# Fitting a minibinder to an archaeal CRM domain

The surface this binder covers runs along a helix near the start of its target, an archaeal CRM domain-containing protein, and spreads onto neighbouring loops and strands. It mixes hydrophobic side chains with charges of both signs. The 72-residue minibinder meets it with helix 1 and strand 3.

Target sequence: MMDKVVLGRLALDIPVSVQVGKNGISDALLKELGILLKKRKLIKVRLLRSFLGTSEKKETIEHLATVTQSQVVFARGNTFALYREKL

Starting binder: SEEETRRRAERVMNTVAEIAEDDFGPEGGAKVSKSRTEKREGNELILIVRIRLDFPSGEVKRYKATFRRRLQ

Backbone model:
Amino acid sequence: MMDKVVLGRLALDIPVSVQVGKNGISDALLKELGILLKKRKLIKVRLLRSFLGTSEKKETIEHLATVTQSQVVFARGNTFALYREKL
Amino acid sequence: SEEETRRRAERVMNTVAEIAEDDFGPEGGAKVSKSRTEKREGNELILIVRIRLDFPSGEVKRYKATFRRRLQ
Repeated sequence: MMDKVVLGRLALDIPVSVQVGKNGISDALLKELGILLKKRKLIKVRLLRSFLGTSEKKETIEHLATVTQSQVVFARGNTFALYREKL
Repeated sequence: SEEETRRRAERVMNTVAEIAEDDFGPEGGAKVSKSRTEKREGNELILIVRIRLDFPSGEVKRYKATFRRRLQ
């Protein structure tokens, strides 16, 4: 199990890699997230206002973490970070 | 056990350093350093993991994790 505190601190300093807008949670988005998590292990995602007008933030974060088999290590405002552990 | 605590600290140190290198290393120009300190204070094993980024600008970023194991 990975220490969320230090990963969350690092996540504050990395740039946003993915934004979720009006097109929502598409298969293309999920594929992009999977590729990025495999390559980088830690990515930062921003939920745009165009998405949030129609969807629940907390449910979205939990859903994306579940379907990408990753851990939420940081959540602040409309931005969160996902970490995926090696097997 | 103390071994498990050491393994956890080592894994965290190496993982954070690897992520920092990927995000801030060659393209960002940062030099990534990692270190681990082990000490005993009273009935505790204390492991401190540090990752340091030195940027070309002279800026420094530091990340720290502390692992404690109380001996009973």

Nothing here has been assayed: every structure and every effect on binding is a model's prediction. Each round mutates the working design, the best binder so far, and is compared with it.

## Strand 3 and the end of helix 1

Round 1 changes Ala65 to Trp, which makes for a far worse binder in the prediction. Ala65, on strand 3, rests against the target's Val6. With tryptophan there, the model finds no convincing placement for the binder, suggesting that the gap is too narrow for a large ring. Alanine stays.

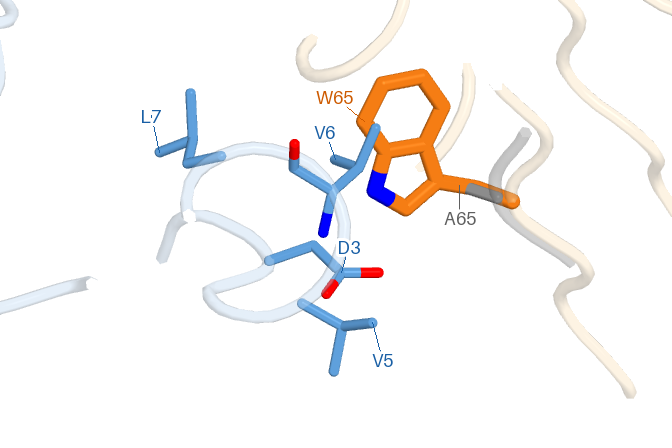
Ala65 to Trp, laid onto the earlier design's pose near the target's Asp3, Val5, Val6 and Leu7, with the old side chain gray, the new one orange and target residues blue. Dashes in these pictures mark polar contacts in a single prediction; the description keeps to bonds found in a majority of the models.

Round 2 looks at Glu18 to Gln with Ile19 to Leu, both in helix 1, and the predicted call is little change in binding. Leucine keeps isoleucine's hydrophobic contacts with the target's Leu10, Leu42 and Tyr83. Neutral glutamine gives up the salt bridge to the target's Lys41, apparently at little cost in this pairing. Neither mutation is kept.

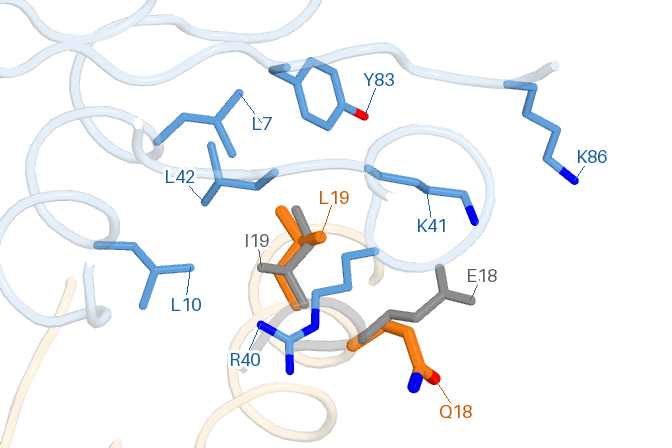
Glu18 to Gln and Ile19 to Leu, with the target's Leu10, Lys41, Leu42 and Tyr83.

In round 3, the complex with the Asp22 to Asn variant is predicted to hold together more tightly. Late in helix 1, Asp22 only grazes the target's Lys39 and Arg40, whereas Asn22 makes a backbone hydrogen bond to that arginine. Removing an acid beside basic residues is no obvious gain, but the neutral amide may let this turn settle closer. Asn22 joins the working design.

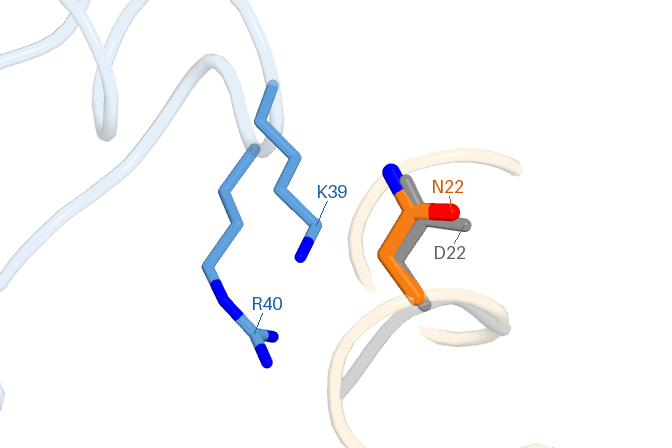
Asp22 to Asn, beside the target's Lys39 and Arg40.

Lys64 to Glu, in round 4, is expected to leave affinity about intact. Both side chains make only glancing contact with the target's Val6, which probably explains why reversing the charge on this part of strand 3 matters so little. Lysine stays.

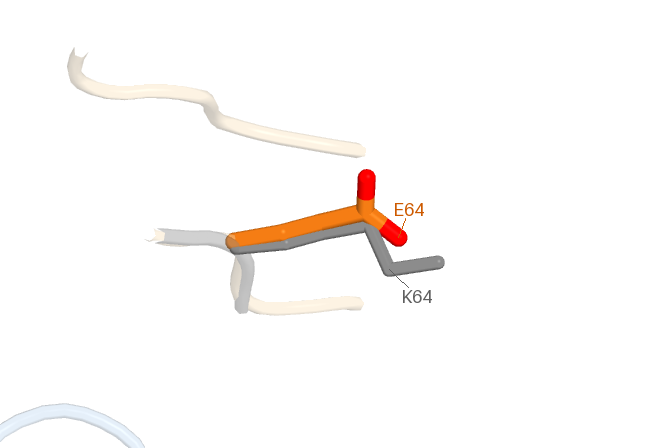
Lys64 to Glu, with no target residue close enough to be drawn.

Round 5 sets Thr66 to Val against the working design, and its predicted binding is judged equivalent. Neither of these similarly shaped residues has a lasting contact with the target. Elsewhere, the binder's Glu18 gains packing against the target's Lys41, while its Tyr63 loses packing against the target's Asp13. The mutation is set aside.

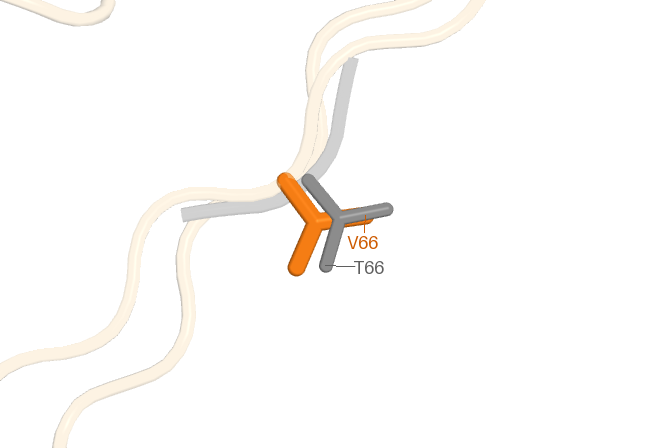
Thr66 to Val, with no target residue near enough to appear.

## The face of the target's helix

The round 6 variant combines Asn22 to Asp with Phe24 to Trp, and its modelled binding is far inferior. The working design has the backbone hydrogen bond from Asn22 to the target's Arg40, and Phe24 lies against the target's Asp13 and Ile14. The variant has no dependable docking. Since the starting design docks with Asp22, crowding by the larger ring is plausible, but Trp24 is not tested alone. Both are dropped.

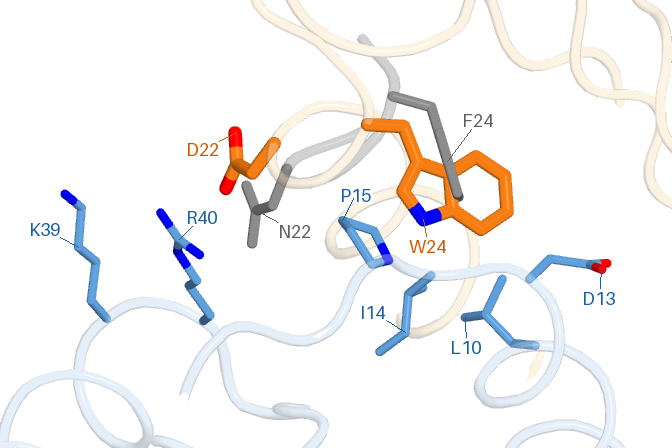
Asn22 to Asp and Phe24 to Trp, with the target's Asp13, Ile14, Lys39 and Arg40.

In round 7, Thr15 to Tyr plus Tyr63 to Ile makes for a much weaker predicted binder. Thr15, in helix 1, touches the target's Met2 and Tyr83. Tyr63, on strand 3, covers the target's Arg9, Leu10 and Asp13 and hydrogen-bonds to that aspartate. The model cannot place the variant reliably. Added bulk at 15, the missing ring and hydroxyl at 63, or both could be responsible, and neither change is kept.

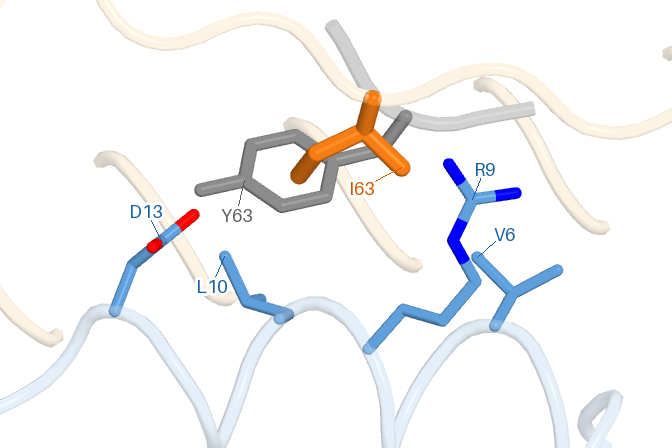
Tyr63 to Ile, facing the target's Val6, Arg9, Leu10 and Asp13.

Round 8 tries Ala65 to Tyr, and the predicted call is sharply reduced binding. Tyrosine keeps alanine's contact with the target's Val6 and adds a hydrogen bond to its backbone. The binder's Asn22 and Lys64 gain contacts too. But in helix 1, Thr15 loses the target's Tyr83, Val16 its Val6, and Ile19 its Lys41. The ring seems to wedge the binder out of its seat, so the new hydrogen bonds are a poor trade. Alanine stays.

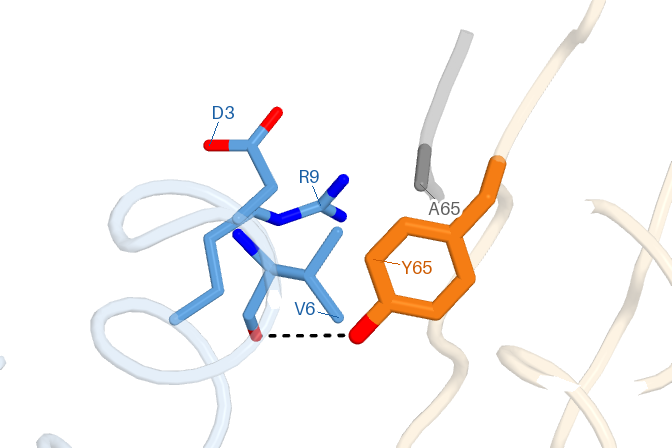
Ala65 to Tyr, near the target's Asp3, Val6 and Arg9.

With Ile19 to Arg and Ala65 to Arg, the round 9 complex is predicted to be much looser. Ile19 normally nestles among the target's Leu10, Lys41, Leu42 and Tyr83, and Ala65 meets its Val6. The variant yields no trustworthy arrangement. Each mutation puts a long, charged side chain into a largely hydrophobic spot, so either might be at fault. Both are discarded.

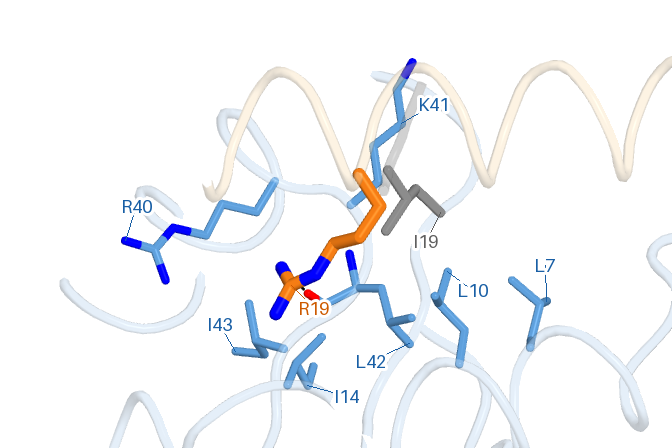
Ile19 to Arg, among the target's Leu7, Leu10, Lys41 and Leu42.

## Charged edges and the target's N-terminus

Round 10 pairs Arg11 to Asn with Glu18 to Leu, which is expected to lower affinity. Arg11, in helix 1, brushes the target's Met2 and Glu85, while asparagine brushes only the methionine. Leu18 abandons the salt bridge to the target's Lys41. Round 2 loses that bridge with little effect, so the cost may instead come from losing the arginine or placing leucine at a polar edge. Neither is kept.

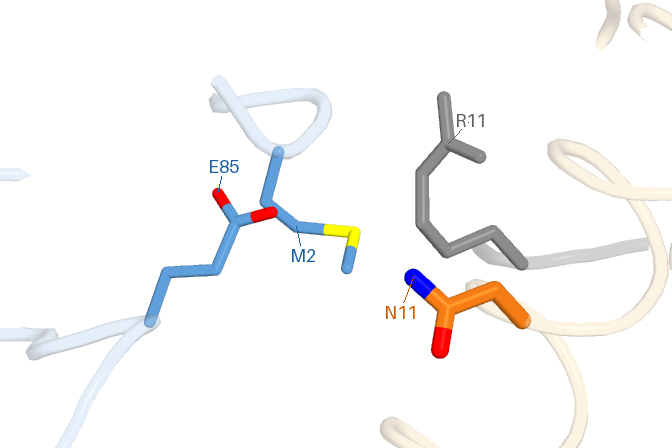
Arg11 to Asn, near the target's Met2 and Glu85.

Round 11 tests Lys61 to Asp, and its predicted binding is judged far worse. Lys61, on strand 3, lies against the target's Asp13 and forms a salt bridge with it. The variant has no settled position on the target, probably because an attraction has become a repulsion between acids. Lysine stays.

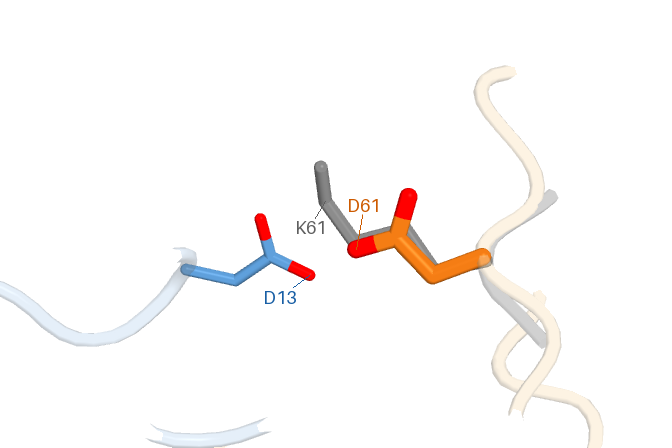
Lys61 to Asp, laid onto the earlier design's pose beside the target's Asp13.

Val12 to Arg, in round 12, proves greatly inferior in modelled binding. Val12, in helix 1, tucks against the target's Met2 and Asp3. Arginine might seem a good partner for that aspartate, yet no credible complex emerges. The site likely needs something compact and nonpolar, and valine is retained.

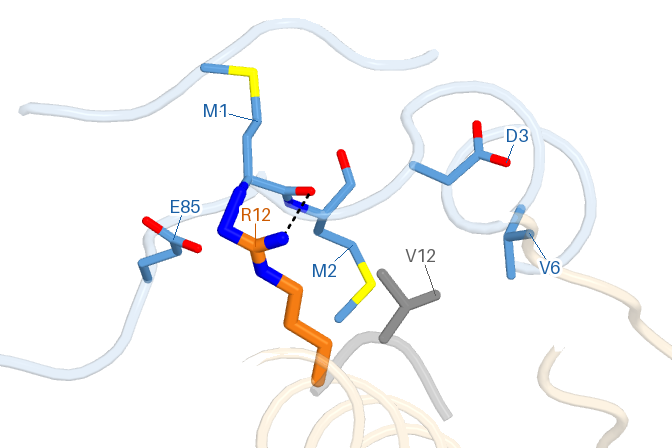
Val12 to Arg, with the target's Met1, Met2, Asp3, Val6 and Glu85.

In round 13, Lys61 to Arg together with Tyr63 to Phe makes for a far poorer binder, as predicted by the model. Both original residues grip the target's Asp13, by salt bridge and hydrogen bond respectively, and the variant cannot be docked with any certainty. Each swap looks conservative, but reshaping the cation while removing the hydroxyl may disturb too much around the same acid. Both are dropped.

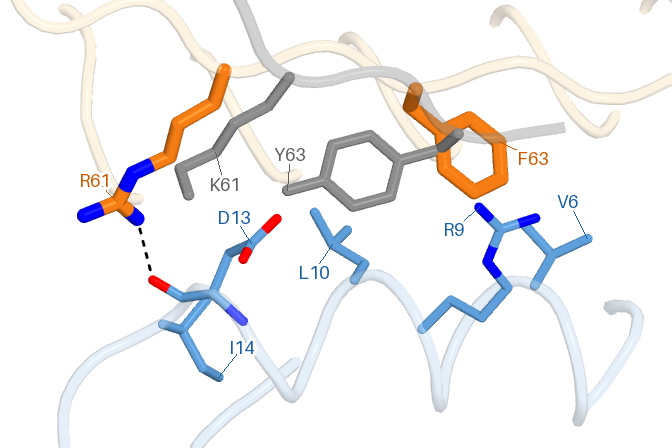
Lys61 to Arg and Tyr63 to Phe, with the target's Arg9, Leu10, Asp13 and Ile14.

## Along helix 1

Round 14 looks at Thr15 to Glu, and the predicted call is essentially no change in binding. Glutamate keeps threonine's contacts with the target's Met2 and Tyr83, adding a hydrogen bond to that tyrosine and a salt bridge to the target's Lys41. The binder's Asn22 also gains contact with the target's Arg40. The extra interactions bring no clear benefit, perhaps because the charge pays to shed water. Threonine stays.

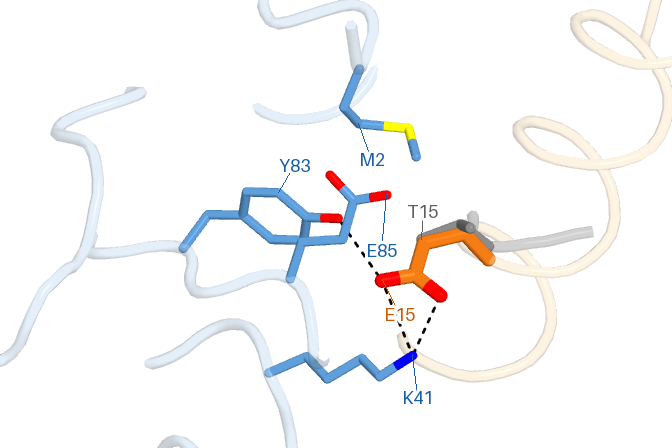
Thr15 to Glu, with the target's Met2, Lys41, Tyr83 and Glu85.

The round 15 complex, carrying Thr15 to Ile, is predicted to be about as tight as the working design's. Isoleucine still touches the target's Tyr83 but trades its Met2 for its Glu85. With polar, acidic and hydrophobic residues faring alike, position 15 looks fairly tolerant. The working design is unchanged.

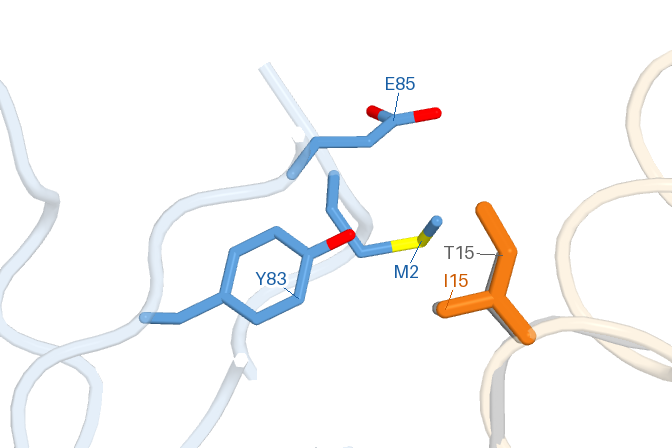
Thr15 to Ile, near the target's Met2, Tyr83 and Glu85.

Round 16 brings Arg8 to Glu and Asp23 to Trp, together expected to raise affinity greatly. Position 8 has no sustained target contact with either residue. Asp23 touches the target's Ile14 and forms a salt bridge with its Arg40. Trp23 gives up that bridge but spreads across the target's Ile14, Pro15, Arg40 and Ile43, and hydrogen-bonds to the backbone of its Leu42. The binder's Asn22 adds another hydrogen bond to the target's Arg40.

A broad ring with a hydrogen bond donor suits this partly hydrophobic patch, though the gain belongs to the pair, since neither mutation is tested alone. Both enter the working design.

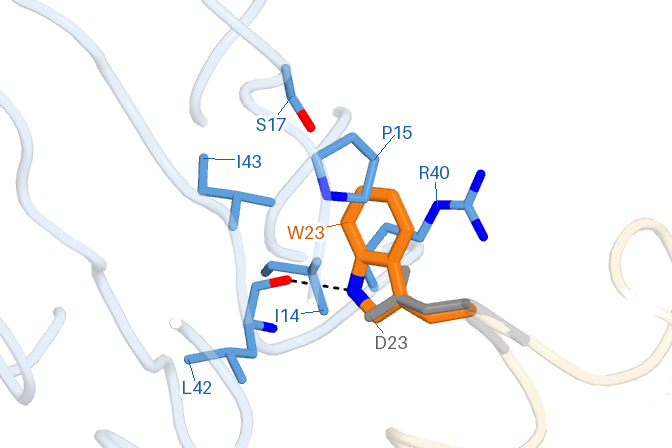
Asp23 to Trp, among the target's Ile14, Pro15, Arg40, Leu42 and Ile43.

## Around the target's Leu10

Round 17 tests Tyr63 to Phe alone, and its predicted binding is judged worse. The ring still lies against the target's Arg9 and Leu10, but the hydrogen bond and packing with its Asp13 disappear. Only the hydroxyl has been removed, which suggests it helps anchor strand 3. Tyrosine stays.

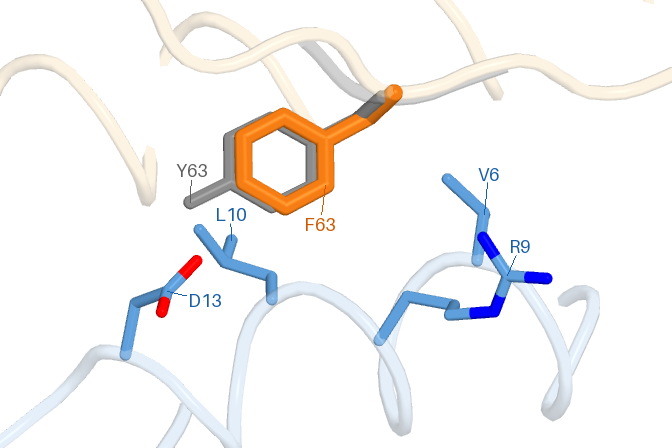
Tyr63 to Phe, facing the target's Val6, Arg9, Leu10 and Asp13.

Set against the working design in round 18, Ile19 to Val comes out inferior in modelled binding. Valine keeps the target's Leu10 and Leu42 but no longer reaches its Lys41 or Tyr83. The binder's Val12 also loses the target's Met2, and Asn22 loses a hydrogen bond to the target's Arg40, although the binder's Glu27 gains a salt bridge there. The shorter side chain probably underfills the site, and isoleucine is retained.

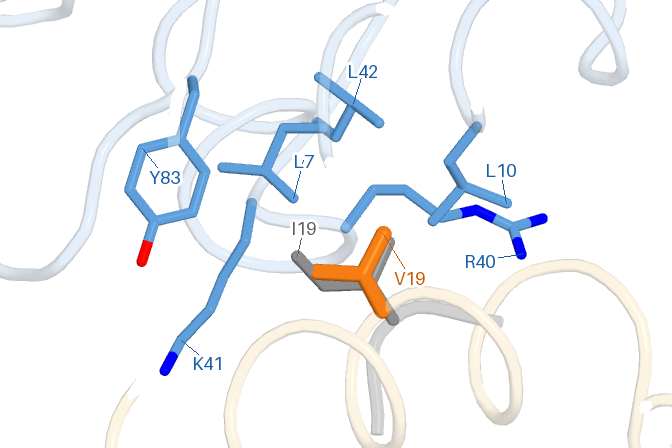
Ile19 to Val, with the target's Leu10, Lys41, Leu42 and Tyr83.

## What this target wants

The best design overall comes from round 16 and carries Arg8 to Glu, Asp22 to Asn and Asp23 to Trp. It is predicted to bind far better than the starting design, with a confidently modelled interface.

Final binder: SEEETRREAERVMNTVAEIAENWFGPEGGAKVSKSRTEKREGNELILIVRIRLDFPSGEVKRYKATFRRRLQ

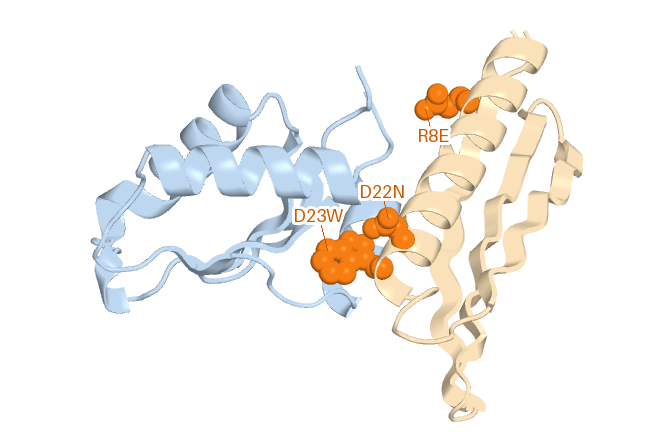
The whole final complex, with the target pale blue, the binder pale orange and side chains that differ from the start as orange spheres.

In helix 1, the predictions favor a hydrophobic residue of isoleucine's size at 19, against the target's Leu10, Leu42 and Tyr83. Val12 and Val16 supply compact contacts with the target's Met2 and Val6. At the helix's end, the favored arrangement has Asn22 bonding to the target's Arg40, Trp23 (tested only with Glu8) reaching its Pro15 and Ile43, and Phe24 against its Asp13 and Ile14.

On strand 3, they favor Lys61 and Tyr63, offering a positive charge and a hydroxyl to the target's Asp13, and a small alanine at 65 over its Val6. Binder positions 15, 64 and 66 show more latitude. At the rim, Arg11 and Glu18 form salt bridges with the target's Glu85 and Lys41, though neither is tested alone.

The predictions argue against large rings at 65, arginine at 12, an acid at 61, a shorter side chain at 19 and removing the hydroxyl at 63. An extra hydrogen bond or salt bridge is no guarantee of better predicted binding, especially when it comes at the expense of the packing along helix 1.